# Designing a minibinder for a bacterial STAS domain

A surface that mixes oily side chains with charged and polar ones poses a chemical problem: a binder must cover the first kind without cutting the others off from water or hydrogen-bond partners. The target here, a bacterial STAS domain-containing protein, presents such a surface to a helical, 94-residue minibinder. Every structure and binding outcome below is computed, and none has been measured.

Target sequence: MSHIERKDGVVTMKPGVDIVASQCVGLKKEFLEIINSGEKKISIDLSETEMIDSSGIGLLISIRNSLANNGGGEIELIHLSDDLRQLFKVMRLDNHFTIR

Starting binder: SNRLVELFPSILELIFDEFEEDGEDEDDLMSEEEKKNWVEDVAESLENNPDYNPKKIVKILKKLLGSPSEEHEDVFEEFREAIEELEEELEEEN

The predicted pose of the binder on its target:
């Protein structure tokens, strides 16, 4: 179940599901609504996300590009599991997203 | 080890191709320079980090290839077979 919290100029969005092909269309719509509303700083809470596949990585790149095109900053990712931290390190996604 | 350094960048290029095919607007695309720099960054990191566990990296690659589009299904399957072959080689070395 997705959840959105707005605090201190940052929108924190928790997908609440794995970021895989079957979820990407819906998640993209939610993120675009946030970006189109004018928000400039987005944090993605991955505390309930266990898996991100190739489609999910493409979604994250698309959201990053959309935010940048709307004058926003980098996407922040928080509460990654150890498995996701290793995935992101190996793929060098830490060069493309801020990982906390 | 050397096969992993060659295989991972090739899989990244496949992922980028899948991403471009699914994207219909400009925001979904990566520039050719961005893709090249990313692939080079991954290859350099793998060569320069002797602490990477090859068996764990292979398992990560298998998970990444889990959901290709129909248009890339054959190419994804070729890489899946290459990854499985590498996984078997790593198990035999133990």
């Amino acid at each position: 179940m997705s959840h959105i919290e707005r605090k201190d100029g940052v929108v924190t969005m928790k997908p609440g599901v794995d970021i895989v092909a079957s979820q990407c269309v819906g998640l993209k719509k939610e993120f675009l609504e946030i970006i189109n509303s004018g928000e400039k700083k987005i944090s993605i809470d991955l505390s309930e996300t266990e898996m991100i596949d190739s489609s999910g990585i493409g979604l994250l790149i698309s959201i990053r590009n959309s935010l940048a095109n709307n004058g926003g900053g980098e996407i922040e990712l928080i509460h990654l599991s150890d498995d996701l931290r290793q995935l992101f390190k190996v793929m060098r996604l830490d060069n493309h997203f801020t990982i906390r | 080890s050397n096969r992993l350094v060659e295989l991972f960048p090739s899989i990244l290029e496949l992922i980028f191709d899948e991403f471009e095919e699914d994207g219909e607007d400009e925001d979904d695309l990566m520039s050719e320079e961005e893709k090249k720099n990313w692939v080079e960054d991954v290859a350099e990191s793998l060569e320069n980090n002797p602490d990477y566990n090859p068996k764990k990296i292979v398992k990560i690659l298998k998970k990444l290839l889990g959901s290709p589009s129909e248009e890339h299904e054959d190419v994804f399957e070729e890489f899946r077979e290459a990854i499985e072959e590498l996984e078997e080689e790593l198990e035999e070395e133990n």

Each variant mutates the best design so far and is compared with it.

## 1. D27K + I57V

The binder's loop residue Asp27 hydrogen-bonds to target Asn69, and its Ile57, in helix 3, packs against target Val90. With D27K + I57V, the binder is expected to bind about as tightly, and the starting design stays.

Val57 still reaches target Val90, while Lys27 finds no lasting partner. The hydrogen bond to target Asn69 therefore seems dispensable in this setting.

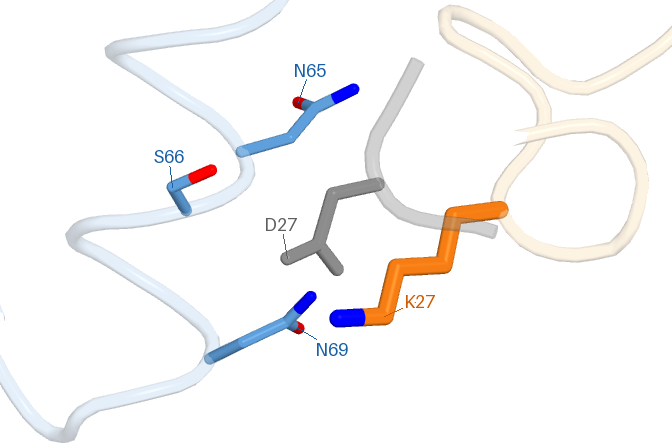
D27K beside target Asn65, Ser66 and Asn69, with the old side chain in gray, the new one in orange and target residues in blue. Only one of the repeated predictions is pictured each time, with dashes for its possible hydrogen bonds; the text goes by what most predictions agree on, which may be fewer bonds.

## 2. K63L + L64M

In binder helix 3, Lys63 only grazes target Met51, Asp53 and Asp83. Its neighbor Leu64 packs against target Asp53 and Met91 and hydrogen-bonds through its backbone to target Ser54. The K63L + L64M variant loses predicted affinity and is set aside.

Leu63 rests on target Met51, and Met64 keeps the backbone bonds while touching target Ile57, Leu87 and Met91. However, binder Phe19 loses target Ile61 and Ser62, so the local gains may come at the expense of fit elsewhere.

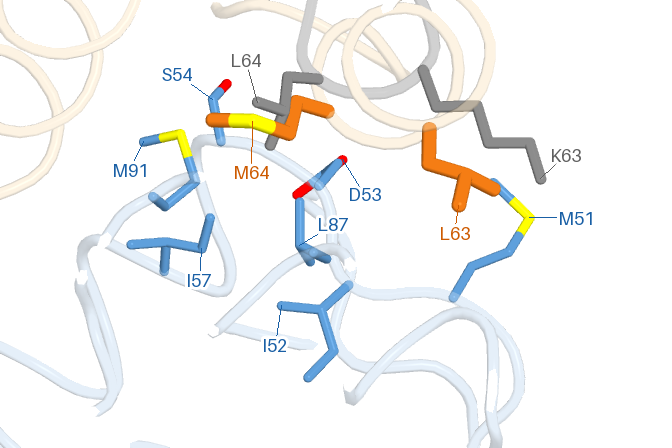
L64M and K63L with target Met51, Ile52, Asp53, Ser54, Ile57, Leu87 and Met91.

## 3. W38I + S67K

Trp38, in binder helix 2, lies against target Ile61, Leu93 and His96 and hydrogen-bonds to the backbone of target Met91. The binder's loop residue Ser67 brushes target Ala21, Asp53 and Ser55. With W38I + S67K applied, predicted binding is greatly reduced, and the pair is dropped.

The model cannot place this variant with confidence. Isoleucine has neither the broad ring nor the NH donor of tryptophan, which makes W38I the likelier cause, although S67K may contribute.

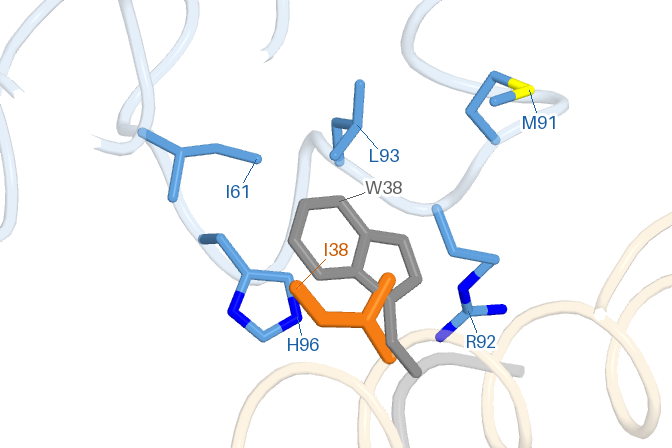
W38I with target Ile61, Met91, Arg92, Leu93 and His96.

## 4. L29T + L64P

The binder's loop residue Leu29 makes only glancing contact with target Asn65, whereas its Leu64 holds target Asp53, Ser54 and Met91. Given L29T + L64P, the binder is predicted to bind worse, so neither mutation is kept.

Thr29 gains a backbone hydrogen bond to target Asn65, but Pro64 is left with a faint touch on target Asp53. Proline fits poorly in a helix and lacks leucine's reach, plausibly costing both the packing and the backbone bonds.

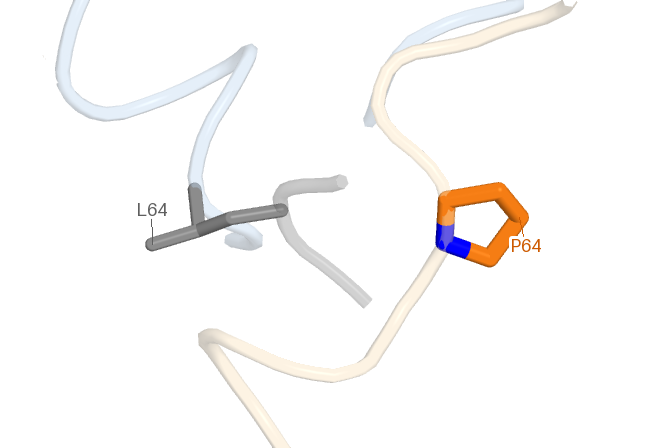
L64P, with the old binder laid onto the new pose and no target residue near enough to draw.

## 5. E34R + S67N

Glu34, in binder helix 2, forms a salt bridge with target Arg64, while binder Ser67 sits at the fringe of the site. With E34R + S67N, the binder is expected to bind less tightly, and the starting design remains.

Arg34 puts a positive charge beside target Arg64, and Asn67 merely skims target Ala21 and Asp53. Turning attraction into repulsion is the more probable cause.

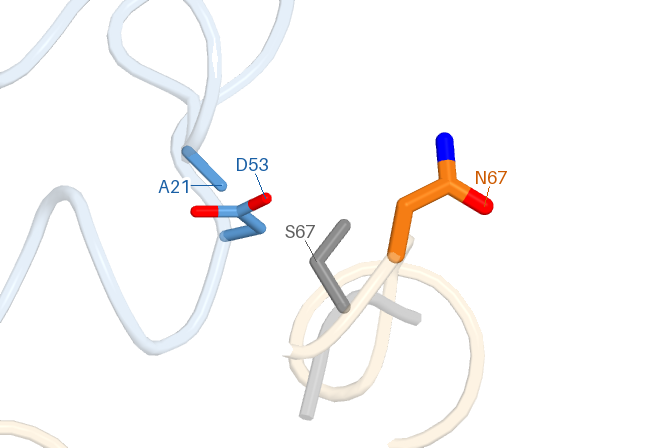
S67N with target Ala21 and Asp53.

## 6. F8Q + I15E + D27N + D41E

In binder helix 1, Phe8 covers target Val90 and Met91, and Ile15 meets target Ser54. Binder Asp27 bonds to target Asn69, and Asp41, in helix 2, pairs with target Arg92 and Asn95. The F8Q + I15E + D27N + D41E variant loses a great deal of predicted affinity and is discarded.

No reliable pose emerges. Adding polarity and charge to the oily face of helix 1 may be responsible, but the four mutations cannot be separated.

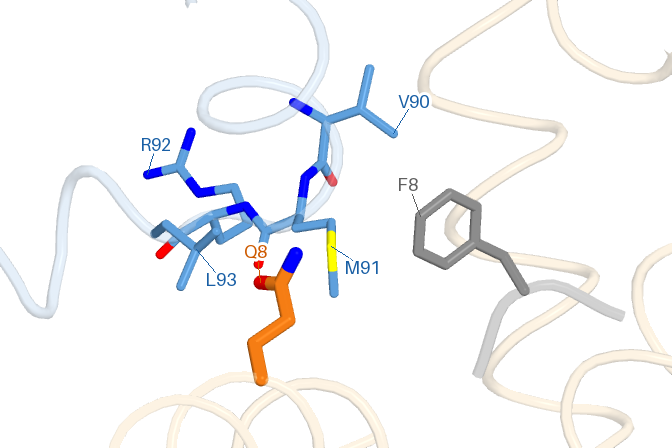
F8Q with target Val90, Met91, Arg92 and Leu93, the variant laid onto the earlier design's pose.

## 7. F8L + I15V + L29M + S45N

Binder Phe8 rests on target Val90 and Met91, Ile15 on target Ser54, and Ser45, in helix 2, on target Arg92. Binder Leu29 grazes target Asn65. With F8L + I15V + L29M + S45N applied, binding is presumably enhanced, and this becomes the best design so far.

Leu8 keeps the old contacts, Val15 adds target Ile57, and the Met29 backbone bonds to target Asn65. Asn45 stays on target Arg92 and hydrogen-bonds to the backbone of target Lys89, a good use of its longer amide side chain. The credit belongs to the set as a whole.

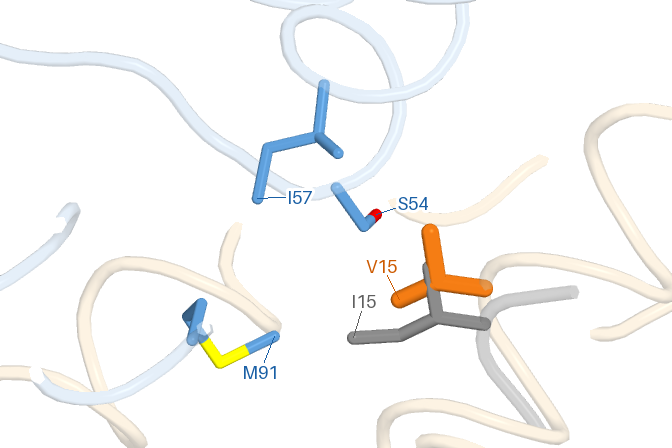
I15V with target Ser54, Ile57 and Met91.

## 8. I11V + V15I

In binder helix 1, Ile11 has no steady target contact, while Val15 packs against target Ser54 and Ile57. Given I11V + V15I, the binder is predicted to bind far worse, and both are rejected.

Ile15 scarcely reaches target Ser54. Binder Leu8 also leaves target Val90 and Met91, and binder Phe16 leaves target Ile61. This suggests that helix 1 sits differently, without showing which mutation moves it.

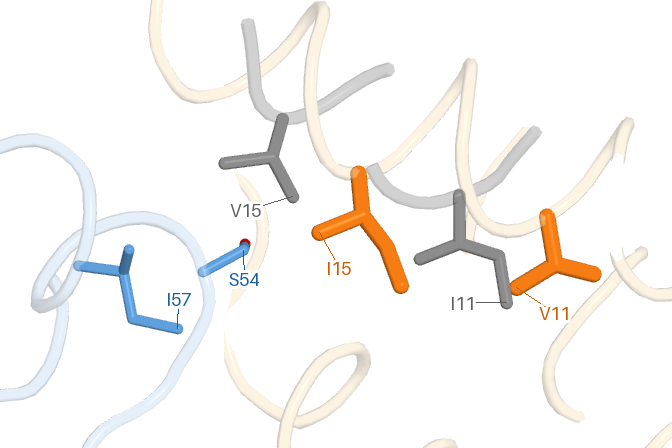
V15I and I11V with target Ser54 and Ile57.

## 9. E18H + E34Q

Glu18, in binder helix 1, lightly touches target Ser54 and Ser55, and binder Glu34 pairs with target Arg64. With E18H + E34Q, the binder is expected to bind less tightly, so the pair is not carried forward.

His18 packs against and hydrogen-bonds to target Ser55, but Gln34 has no steady partner, and the binder loop loses bonds to target Asn65 and Ser66. Together with variant 5, this suggests that position 34 benefits from a negative charge.

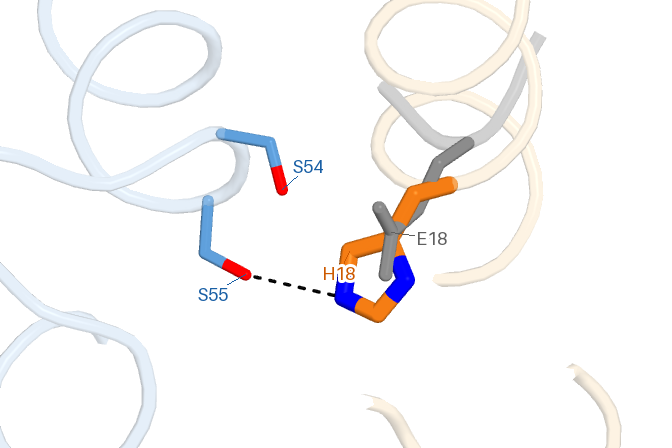
E18H with target Ser54 and Ser55.

## 10. L8A + M29L

Binder Leu8 packs against target Val90 and Met91, and the backbone of binder Met29 bonds to target Asn65. The L8A + M29L variant gains predicted affinity and becomes the best design so far.

Leu29 keeps the backbone bond, while Ala8 hardly touches target Met91. The contacts do not explain the gain, but a large side chain at position 8 appears unnecessary.

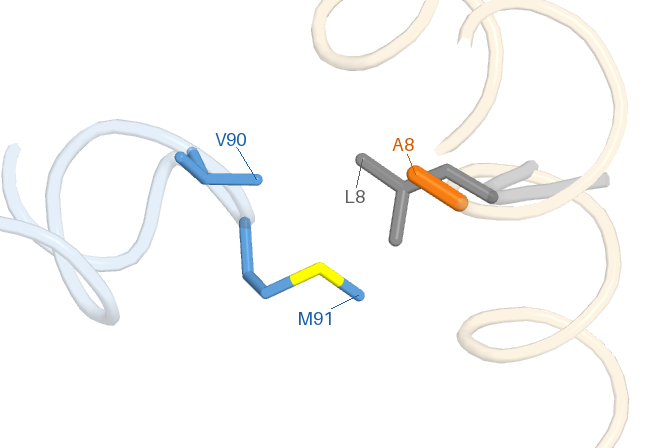
L8A with target Val90 and Met91.

## 11. E18Q

Binder Glu18 makes only marginal contact with target Ser54. With E18Q applied, binding is presumably enhanced, and the mutation is carried forward.

Gln18 hydrogen-bonds to target Ser54, and binder Trp38 gains packing against target Arg92. This mutation is tested alone, so the gain is its own. A neutral amide can both donate and accept hydrogen bonds, and it probably costs less to shield from water than a carboxylate.

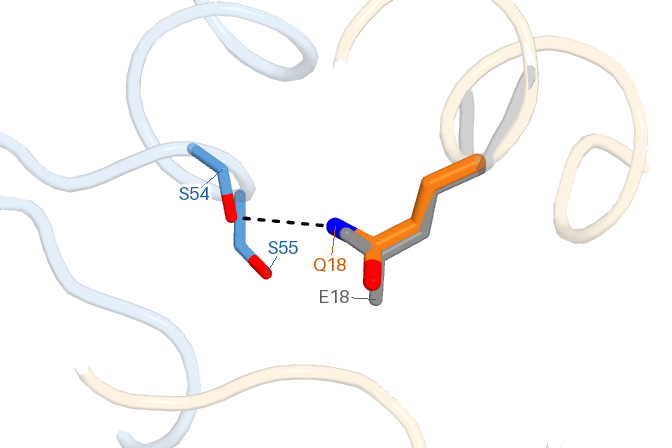
E18Q with target Ser54 and Ser55.

## 12. W38F

Binder Trp38 now contacts target Ile61, Arg92, Leu93 and His96 and bonds to the backbone of target Met91. Given W38F, the binder will likely bind far worse according to the model, so tryptophan stays.

Phe38 retains only target Leu93 and His96, and binder Val15, Gln18 and Phe19 lose contacts too. An aromatic ring alone is apparently not enough: the site seems to need the size of the indole, its NH donor, or both, which also fits variant 3.

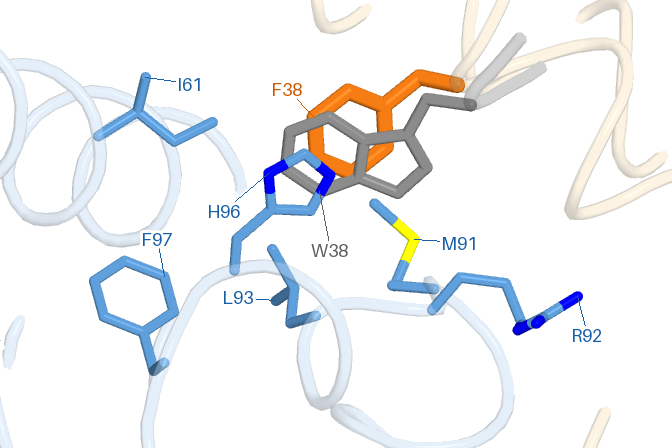
W38F with target Ile61, Met91, Arg92, Leu93, His96 and Phe97.

## 13. Q18R + D27E + D28F + L64E

Binder Gln18 bonds to target Ser54, and Asp27 to target Asn65, Ser66 and Asn69. Binder Asp28 forms a salt bridge with target Lys28 and a hydrogen bond with target Ser62. Binder Leu64 packs against target Asp53, Ile57, Leu87 and Met91, with its backbone tied to target Ser54. With Q18R + D27E + D28F + L64E, the binder is expected to bind much less tightly, and all four are dropped.

Arg18 bonds to target Ser54 and Ser55, but Glu27 loses the hydrogen bonds, and Phe28 trades its polar interactions for packing. Glu64 gives up both its packing and its backbone bonds. A carboxylate is probably ill suited to an oily patch beside target Asp53, though the blame may be shared.

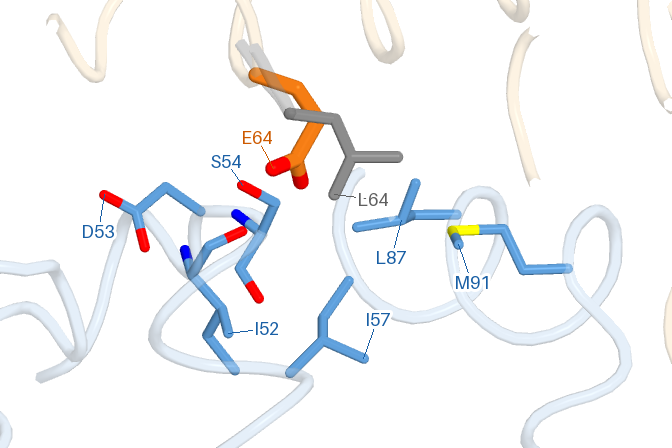
L64E with target Ile52, Asp53, Ser54, Ile57, Leu87 and Met91.

## 14. G23D

The binder's loop residue Gly23 has no steady contact with the target. The G23D variant loses predicted affinity, and glycine is retained.

Asp23 does form a salt bridge with target Lys28. However, binder Gln18 loses its bond to target Ser54, and binder Asp27 its bonds to target Asn65 and Ser66. Glycine may permit a loop shape that is worth more than the added charge pair.

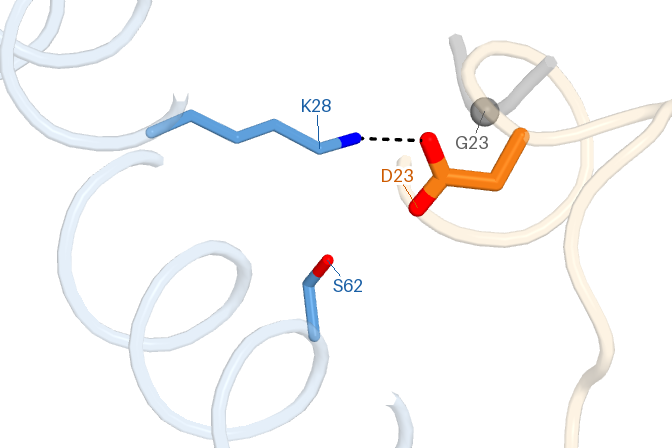
G23D with target Lys28 and Ser62.

## 15. G66A + S67N

Gly66, at the end of binder helix 3, has no lasting target contact, and binder Ser67 brushes target Ala21, Asp53 and Ser55. With G66A + S67N applied, binding is presumably enhanced, and this becomes the best design so far.

Ala66 just reaches target Met51, and Asn67 hydrogen-bonds to target Asp53, which it does not do in variant 5. Alanine may steady the helix end and so position the amide, although the two backgrounds also differ elsewhere.

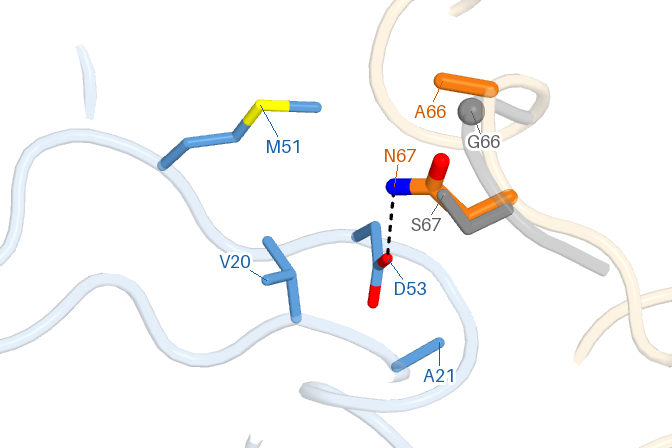
S67N and G66A with target Val20, Ala21, Met51 and Asp53.

## 16. V15I + D51E

Binder Val15 packs against target Ser54 and Ile57, while the binder's loop residue Asp51 makes no steady contact. Given V15I + D51E, the binder is predicted to bind about the same, and the best design so far is unchanged.

Ile15 keeps both contacts, and Glu51 finds no partner. Since isoleucine is tolerated here, the loss in variant 8 may owe more to I11V or to that earlier background.

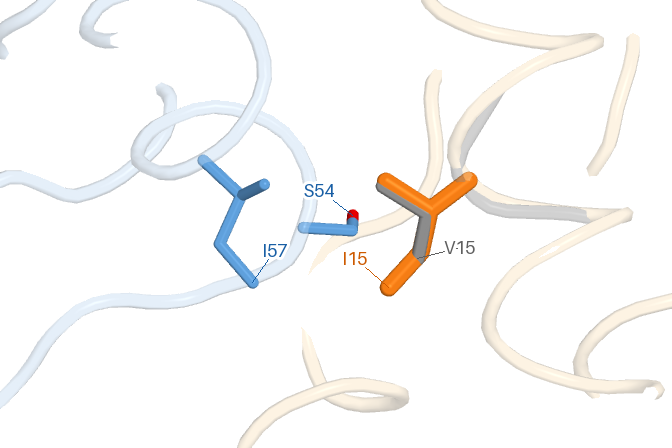
V15I with target Ser54 and Ile57.

## The resulting design

The overall best is variant 15, which differs from the start by F8A + I15V + E18Q + S45N + G66A + S67N. It is predicted to bind far better than the starting design, and its interface is modelled with confidence.

Final binder: SNRLVELAPSILELVFDQFEEDGEDEDDLMSEEEKKNWVEDVAENLENNPDYNPKKIVKILKKLLANPSEEHEDVFEEFREAIEELEEELEEEN

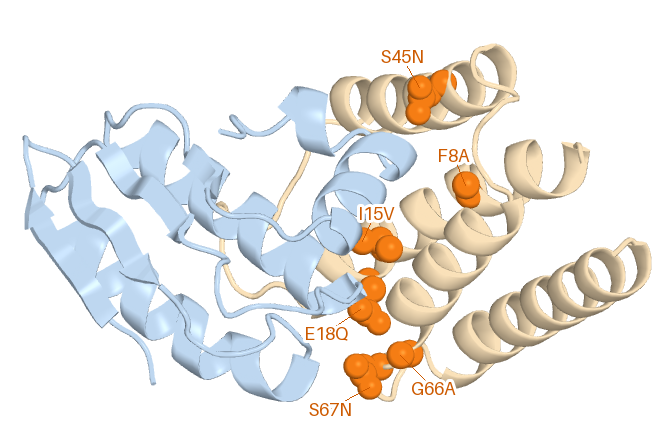
The whole final complex, with the target in pale blue, the binder in pale orange and the side chains that differ from the start as orange spheres.

## What this target wants from a binder

The predictions favor a nonpolar center over target Ile57, Ile61, Leu87, Val90, Met91 and Leu93. The clearest requirement is tryptophan at binder position 38, which combines broad packing with a hydrogen bond to the target backbone. Leucine is favored at binder position 64, with its backbone bonded to target Ser54. Binder Leu12, Phe16, Phe19, Met30, Val42, Ile60 and Leu61 add packing but are untested. Binder positions 15 and 57 accept valine or isoleucine, and position 8 can be small.

Around the rim, the predictions favor keeping binder Asp28, Glu34 and Asp41 opposite target Lys28, Arg64 and Arg92, with the best evidence for Glu34. They also favor neutral amides on the binder: Gln18 toward target Ser54 and, with less direct support, Asn45 toward the backbone of target Lys89 and Asn67, alongside Ala66, toward target Asp53.

They disfavor a smaller side chain at binder position 38 and aspartate in place of Gly23. Combined mutations also argue against methionine, proline or glutamate at binder position 64, removing the negative charge at 34, and possibly shortening Ile11. A new contact is no guarantee of better predicted binding when established contacts are lost with it.